# Side-chain swaps in a minibinder against an archaeal nucleotidyltransferase domain-containing protein

The target was a nucleotidyltransferase domain-containing protein from Archaea.

Target sequence: MSKRKTSTISIKQMLEEIKTRLVSTFDPKKIILFGSYAWGDPREASDLDLYIIMKSADPPHRRTVKVVDILWDLLEEQDMDILVVTPEELETQLHKGDPFVKEIIERGEILYERDNE

Starting binder: RSSSSARKFLLELLEEFFYEFEENLPEIFRAFFSDERFGGHPSDSYLYYRIHRFFFRFLRRLIRLLR

A model of the two together, with the target as the first chain:
Amino acid sequence: MSKRKTSTISIKQMLEEIKTRLVSTFDPKKIILFGSYAWGDPREASDLDLYIIMKSADPPHRRTVKVVDILWDLLEEQDMDILVVTPEELETQLHKGDPFVKEIIERGEILYERDNE
Amino acid sequence: RSSSSARKFLLELLEEFFYEFEENLPEIFRAFFSDERFGGHPSDSYLYYRIHRFFFRFLRRLIRLLR
């Protein structure tokens, strides 16, 4: 009859769709995949962990709500966690020597980077 | 099956939860991360990520209940 349309799409398809929506909606500077899908064993991974760098006048909670809204149907199918920071916030954390942010930047997989910086 | 109204309601509830979380992070930190597993001081960004991940997993469960 039909495929299992409601169970799962491939991780590659999921990431491409997320990238397409985020880029078209928010014009981010960079999207970074981190955590188990980037530096662990993908076969055992459960969450897609994304770090999005974009300019925004919104406080963090509003950025999160906007992202959840555009990814709503994908969140039904896949655990993910999405952190949205501004370039200024990123620079602040890097200057403080934050080891978590440093690991994301150094070991993460860049899914998208806006040209022309 | 979720509707547009249910989605809107959940997004508003989520906004309230994240807003309260951001305003009360030191208190949540004291209650949630007081055990010995974090013997050193975790970075603020890591703490934020861990709590954020918890809420995202909780959110997904709510979305699926509305299906």
């Amino acid at each position: 009859m039909s495929k299992r349309k409601t169970s799962t799409i491939s991780i590659k398809q999921m990431l491409e769709e997320i990238k397409t929506r985020l880029v078209s909606t928010f014009d981010p500077k960079k999207i970074i995949l981190f955590g188990s899908y980037a530096w662990g064993d993908p076969r055992e991974a459960s969450d897609l962990d994304l770090y999005i760098i974009m300019k925004s006048a919104d406080p963090p909670h509003r950025r999160t709500v906007k992202v959840v809204d555009i990814l709503w149907d994908l969140l039904e199918e896949q655990d993910m966690d999405i952190l949205v920071v501004t370039p200024e916030e990123l620079e602040t954390q890097l200057h403080k020597g934050d080891p978590f942010v440093k690991e994301i930047i150094e070991r993460g997989e860049i899914l998208y980077e806006r040209d022309n910086e | 099956r979720s509707s547009s109204s249910a989605r809107k309601f959940l997004l508003e509830l989520l906004e309230e939860f994240f807003y309260e979380f951001e305003e009360n992070l030191p208190e949540i930190f004291r209650a949630f991360f007081s055990d010995e597993r974090f013997g050193g001081h975790p970075s603020d960004s890591y703490l934020y990520y861990r709590i954020h991940r918890f809420f995202f997993r909780f959110l997904r469960r709510l979305i699926r209940l509305l299906r």

All structures and changes in binding were predicted computationally, and none was confirmed by measurement.

(1) With the binder swaps L14M and F18V, computed binding went down. In the first helix, Leu14 had rested against target Val68, and Phe18 against target His61 and Thr64. Valine may have been too short to replace the ring, but the mutant could not be placed reliably, and either swap could have been responsible. The starting binder remained the parent sequence.

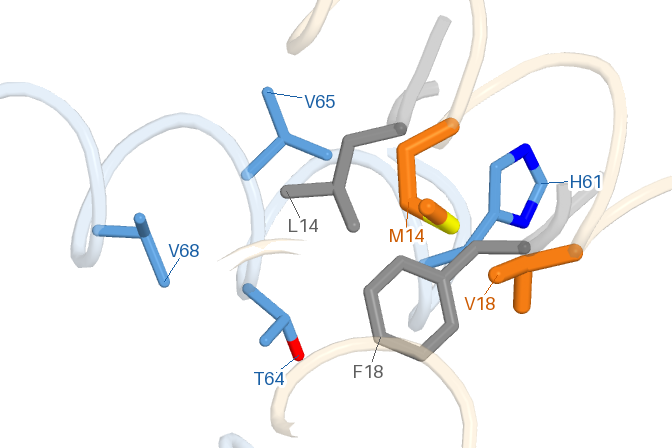
L14M and F18V near target His61, Thr64, Val65 and Val68, with old side chains gray, new ones orange and target residues blue. Dashes in these pictures mark polar contacts in a single prediction; some don't hold up in repeat predictions, and the text doesn't count them.

(2) L10I and F56W lowered computed binding. Binder Ile10 still met target Trp72. In the second helix, Trp56 kept phenylalanine's contacts with target Thr64, Val68, Leu75 and Met80 through Ile82, reached Val67, and hydrogen-bonded to Asp81 and the Ile82 backbone. These added contacts did not explain the decline, and the mutant was dropped.

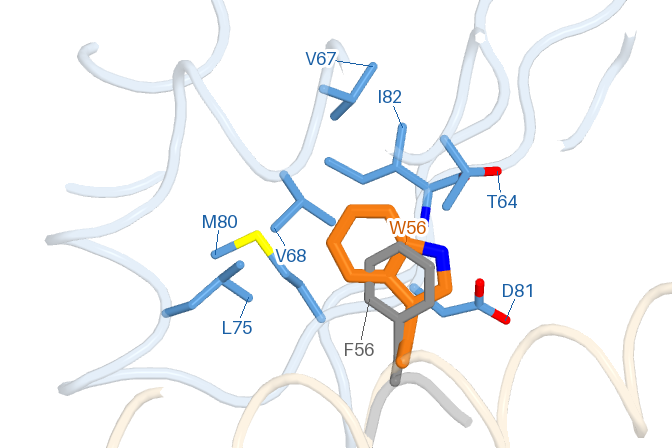
F56W among target Thr64, Val67, Val68, Leu75 and Met80 through Ile82.

(3) Computed binding went down for F18A with Y19F. Binder residue 19 touched target His61 with or without its hydroxyl, whereas Ala18 kept His61 but no longer reached Thr64. As with valine, the result suggested that position 18 needed a longer side chain. Neither swap was kept.

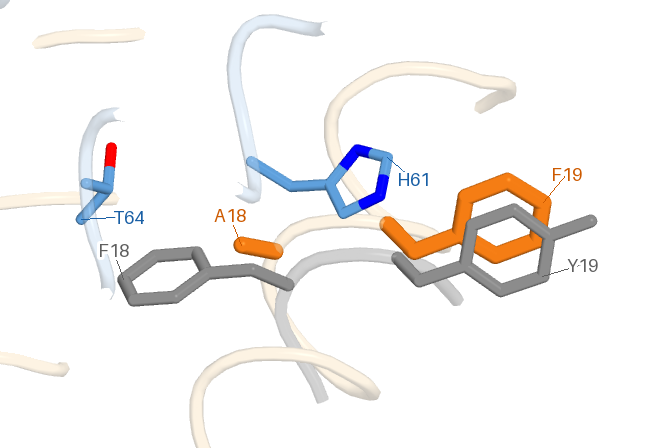
F18A and Y19F beside target His61 and Thr64.

(4) L11S with E22Y left computed binding about level. Binder Leu11 had lain against target Val65, Val68, Asp69 and Trp72, but serine only grazed the valines. Tyr22 lost glutamate's hydrogen bonds to target His61, and binder Arg7 and Leu10 lost contacts too. New ones, including a hydrogen bond from binder Glu16 to His61, may have compensated. The parent sequence was retained.

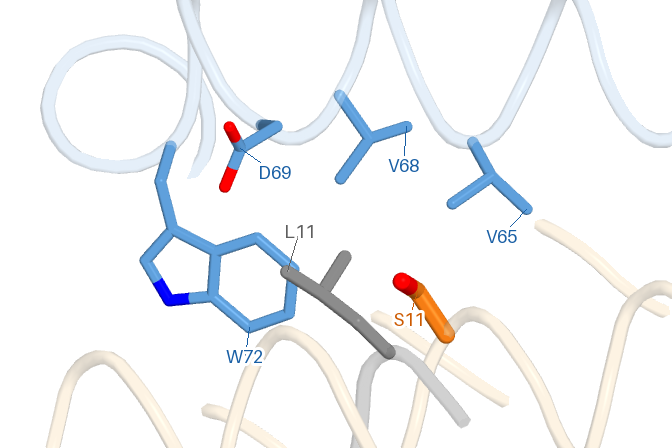
L11S facing target Val65, Val68, Asp69 and Trp72.

(5) R7N and Y46F sent computed binding sharply down, and no dependable complex emerged. In the first helix, binder Arg7 had formed a salt bridge and a backbone hydrogen bond with target Asp69 while lying against Trp72. Short, neutral asparagine could not supply that charge pairing. Binder Tyr46 had touched target Phe100, and the effect of removing its hydroxyl was not isolated. Both swaps were discarded.

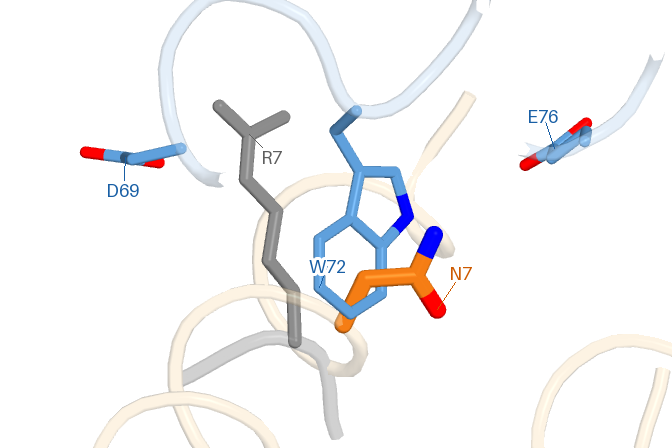
R7N laid onto the earlier design's pose, near target Asp69, Trp72 and Glu76.

(6) Pairing R7N with F56Y also drove computed binding far down, leaving the binder's placement uncertain. The shared swap pointed to the loss of binder Arg7, although Tyr56 may also have put a hydroxyl awkwardly near target Val68, Leu75 and Ile82. This mutant was set aside.

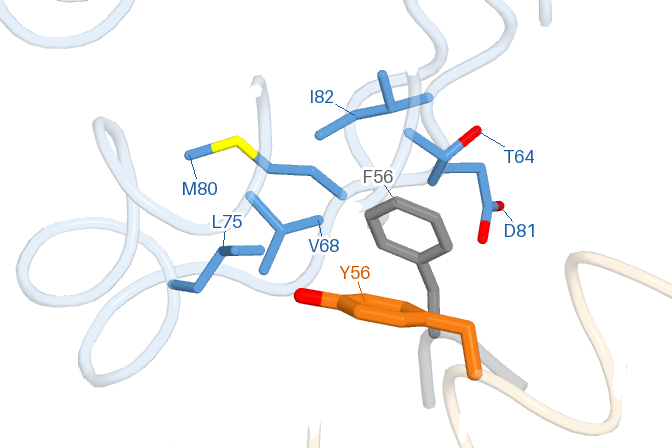
F56Y near target Thr64, Val68, Leu75 and Met80 through Ile82.

(7) Under E22R and S45D, computed binding went down and the complex was poorly defined. Binder Glu22 had hydrogen-bonded to target His61, and Ser45, early in the second helix, to target Gln93 and Asp98. Aspartate would bring a negative charge beside Asp98, a plausible source of repulsion. The parent sequence stood.

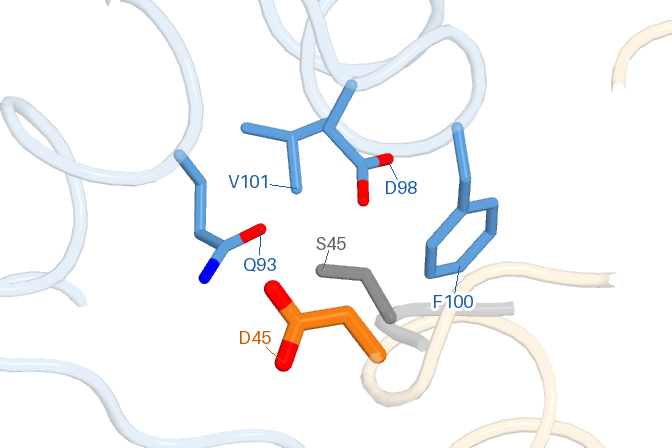
S45D near target Gln93, Asp98, Phe100 and Val101.

(8) The mutant carrying S45D and R60P showed lower computed binding and was not kept. Binder Asp45 lost serine's hydrogen bonds and sat close to the like-charged target Asp98. Pro60 touched target Leu75 and Glu76, but gave up arginine's salt bridge to Asp79 and hydrogen bonds to the Leu75 and Glu77 backbone. Proline also tends to disrupt helices, so both swaps were suspect.

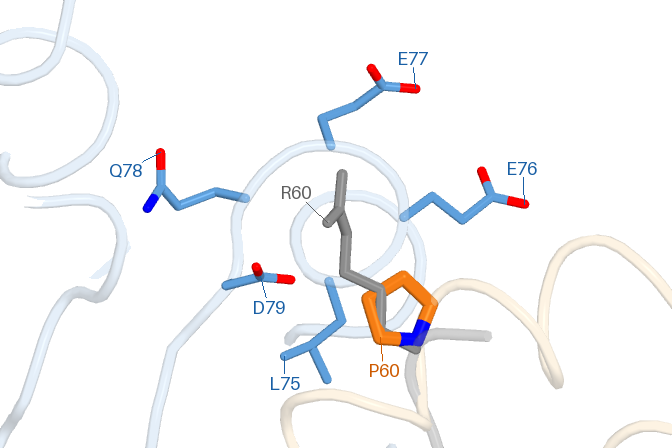
R60P beside target Leu75 through Asp79.

(9) Y49M with R67Y brought computed binding steeply down, with no trustworthy arrangement of the chains. Binder Tyr49 had nestled among target Phe34, Asp81, Leu83 and Phe100 and hydrogen-bonded to Asp49, a combination that methionine was poorly suited to reproduce. The terminal swap also removed binder Arg67's charge, which had paired with target Glu76 and Glu77. Neither went forward.

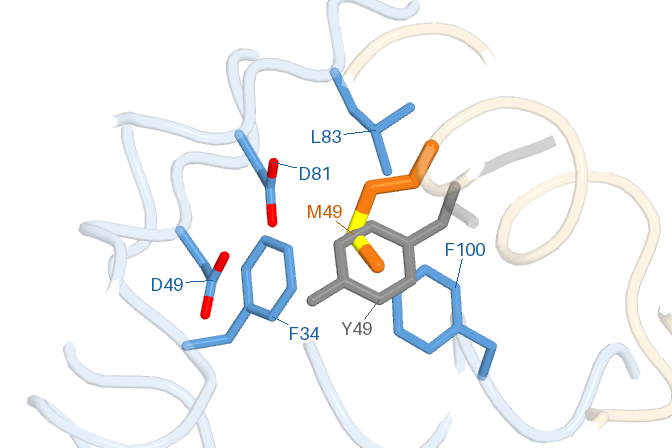
Y49M among target Phe34, Asp49, Asp81, Leu83 and Phe100.

(10) Computed binding was little changed by F18L and R60Y. Binder Leu18 preserved the contacts with target His61 and Thr64. Tyr60 traded arginine's salt bridge and hydrogen bonds for a hydrogen bond to the target's Met80 backbone. Binder Arg64 took over the pairing with target Asp79, perhaps cushioning the loss. The parent sequence stayed in place.

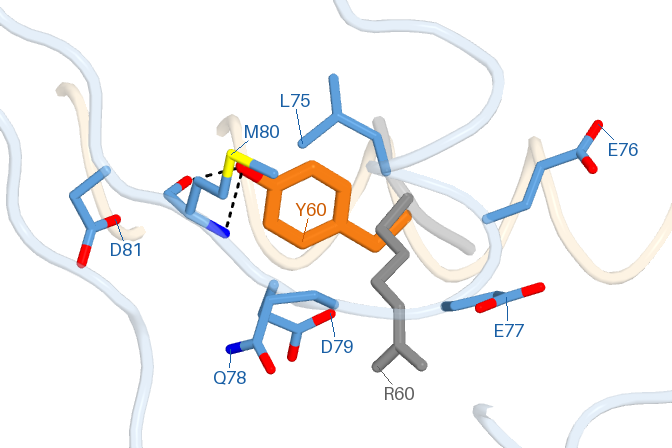
R60Y beside target Leu75 through Asp81.

(11) F18Q and R53Y took computed binding down and left the binding mode unresolved. Glutamine put a polar amide where binder Phe18 had covered target His61 and Thr64, and Tyr53 removed a positive charge beside target Asp81. Either could have been costly, and both were dropped.

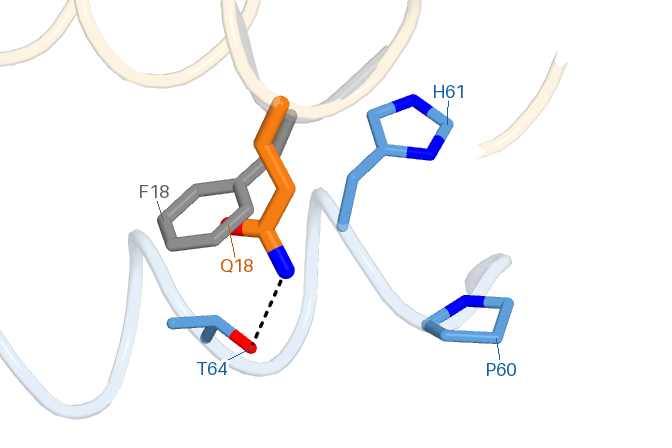
F18Q near target Pro60, His61 and Thr64.

(12) With S2V and R67Q, at the binder's two ends, computed binding went up. Ser2 had made no lasting contact, whereas the Val2 backbone hydrogen-bonded to target Glu76. Binder Gln67 only brushed Glu76, so arginine's salt bridges there appeared dispensable. Binder His52 also gained a hydrogen bond to the target's Ile82 backbone. The swaps could not be credited separately, and together they defined the new parent sequence.

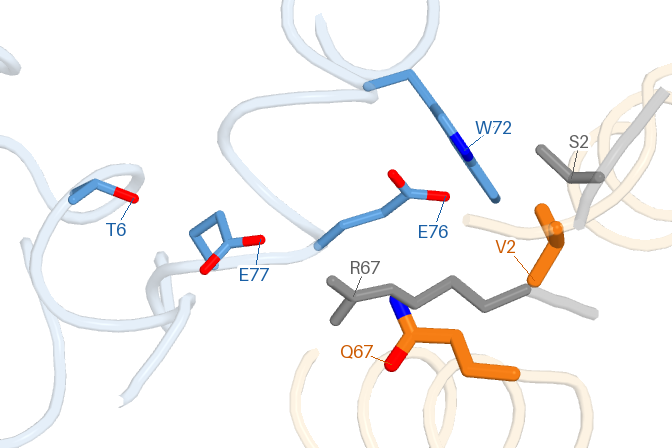
S2V and R67Q near target Trp72, Glu76 and Glu77.

(13) L59M and R60H, in the second helix, raised computed binding. Binder Leu59 had touched target Trp72, while methionine only skimmed Val68, Trp72 and Leu75. His60 replaced the salt bridge to target Asp79 with a hydrogen bond, bonded to the Met80 backbone and lay against Leu75. A compact polar ring may have suited this site, though its effect was not isolated. The mutant became the parent sequence.

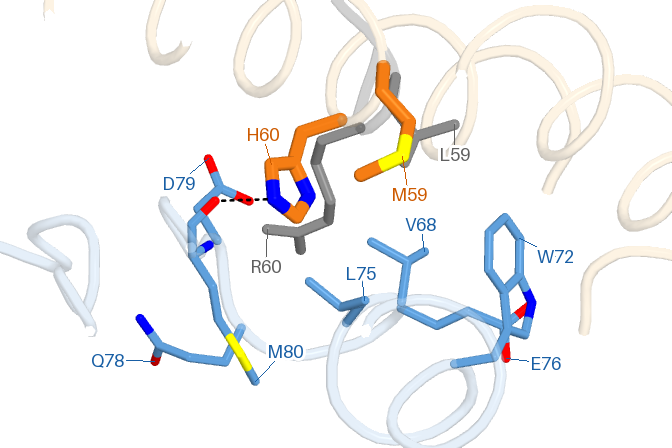
L59M and R60H near target Val68, Trp72, Leu75, Asp79 and Met80.

(14) For R7A with R57L, computed binding went far down, and no convincing complex was found. The swaps removed the charges that had paired binder Arg7 with target Asp69 and binder Arg57 with target Asp47. The result again fitted a need for positive charge at position 7, although Arg57 may also have mattered. The mutant was abandoned.

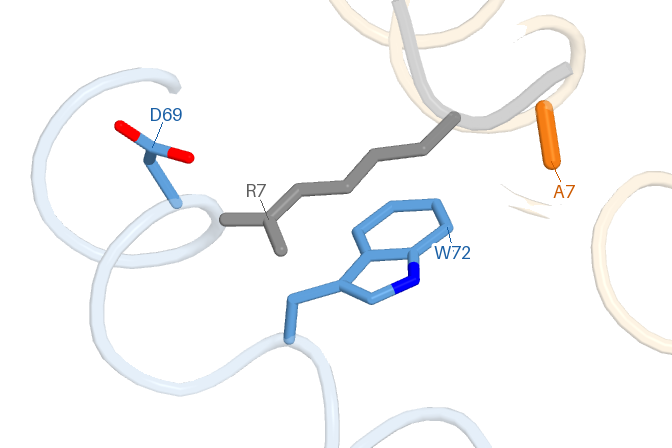
R7A laid onto the earlier design's pose, beside target Asp69 and Trp72.

(15) Computed binding went up with S4P and F18L. Binder residue 4 made no stable target contact before or after, and Leu18 met target His61 and Thor64's methyl-bearing side chain much as phenylalanine had met those residues. The contacts thus left the gain unexplained, though proline may have helped define the start of the first helix. Both swaps joined the parent sequence.

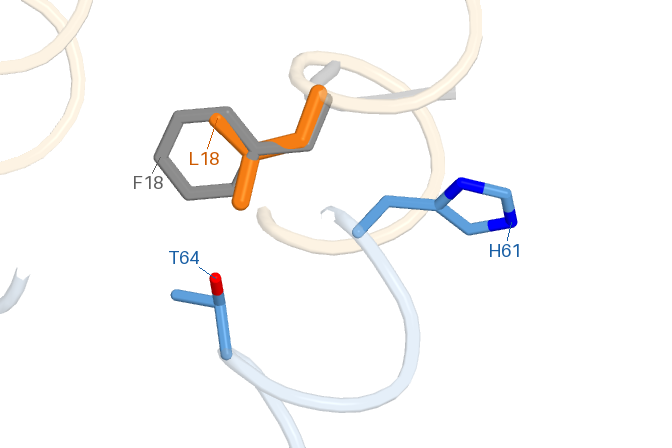
F18L beside target His61 and Thr64.

(16) R7K with Y19R held computed binding roughly steady. Binder Lys7 lost the backbone hydrogen bond to target Asp69 but kept the salt bridge and the Trp72 contact, and Arg19 still touched target His61. Set against asparagine and alanine, lysine suggested that length and positive charge were what position 7 needed. The parent sequence was unchanged.

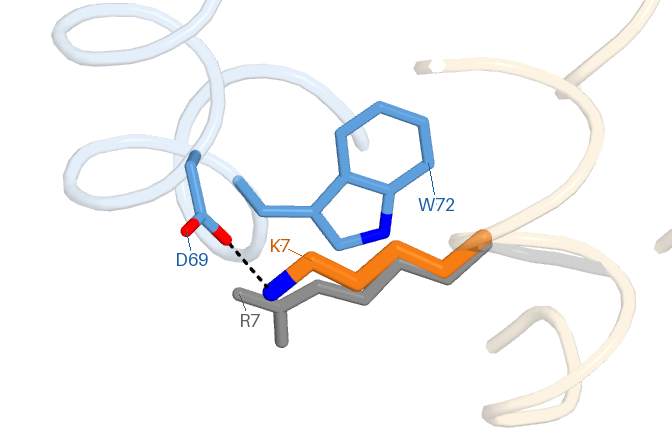
R7K beside target Asp69 and Trp72.

(17) D44E and R64L moved computed binding down. Binder Glu44 kept aspartate's salt bridge to target Lys96 and added a hydrogen bond to Gln93. Binder Leu64 lost arginine's salt bridge to target Asp79 and found no other partner, making it the likelier cause. Neither swap was adopted.

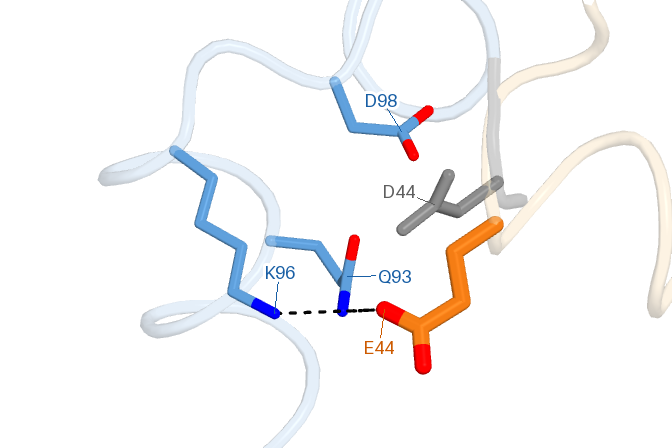
D44E near target Gln93, Lys96 and Asp98.

The best design was mutant 15, which carried S2V, S4P, F18L, L59M, R60H and R67Q. It had a confidently modelled interface and computed binding far above that of the starting binder.

Final binder: RVSPSARKFLLELLEEFLYEFEENLPEIFRAFFSDERFGGHPSDSYLYYRIHRFFFRFMHRLIRLLQ

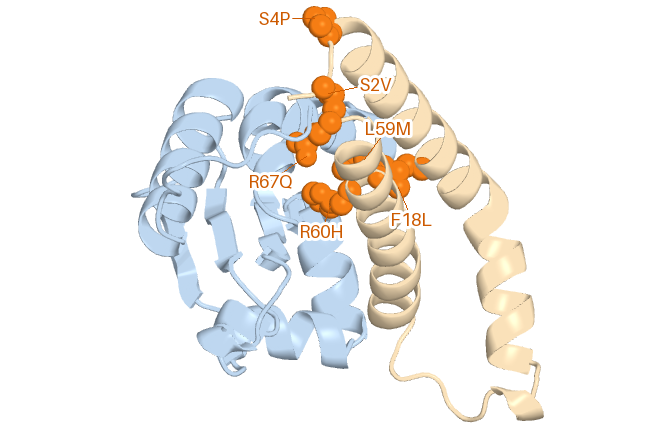
The final complex, with the target pale blue, the binder pale orange and side chains that differ from the start as orange spheres.

Since every mutant carried paired swaps, the preferences at single positions remained inferences. In the binder's first helix, the predictions favored a long, positive side chain at position 7, against target Asp69 and Trp72, and leucine or phenylalanine at 18, against His61 and Thr64. In the second helix, they favored keeping Ser45 to hydrogen-bond with target Gln93 and Asp98, Tyr49 between target Phe34, Leu83, Phe100 and Asp49, and Phe56 against target Val68 and Ile82. The target's acidic loop residues were well matched by binder His60 and Arg64 at Asp79, and by binder Arg57 at Asp47.

The predictions argued against short, neutral residues at binder position 7, small or polar ones at 18, negative charge at 45, proline at 60, and removing the ring at 49 or the charge at 64. Extra contacts alone did not ensure higher computed binding.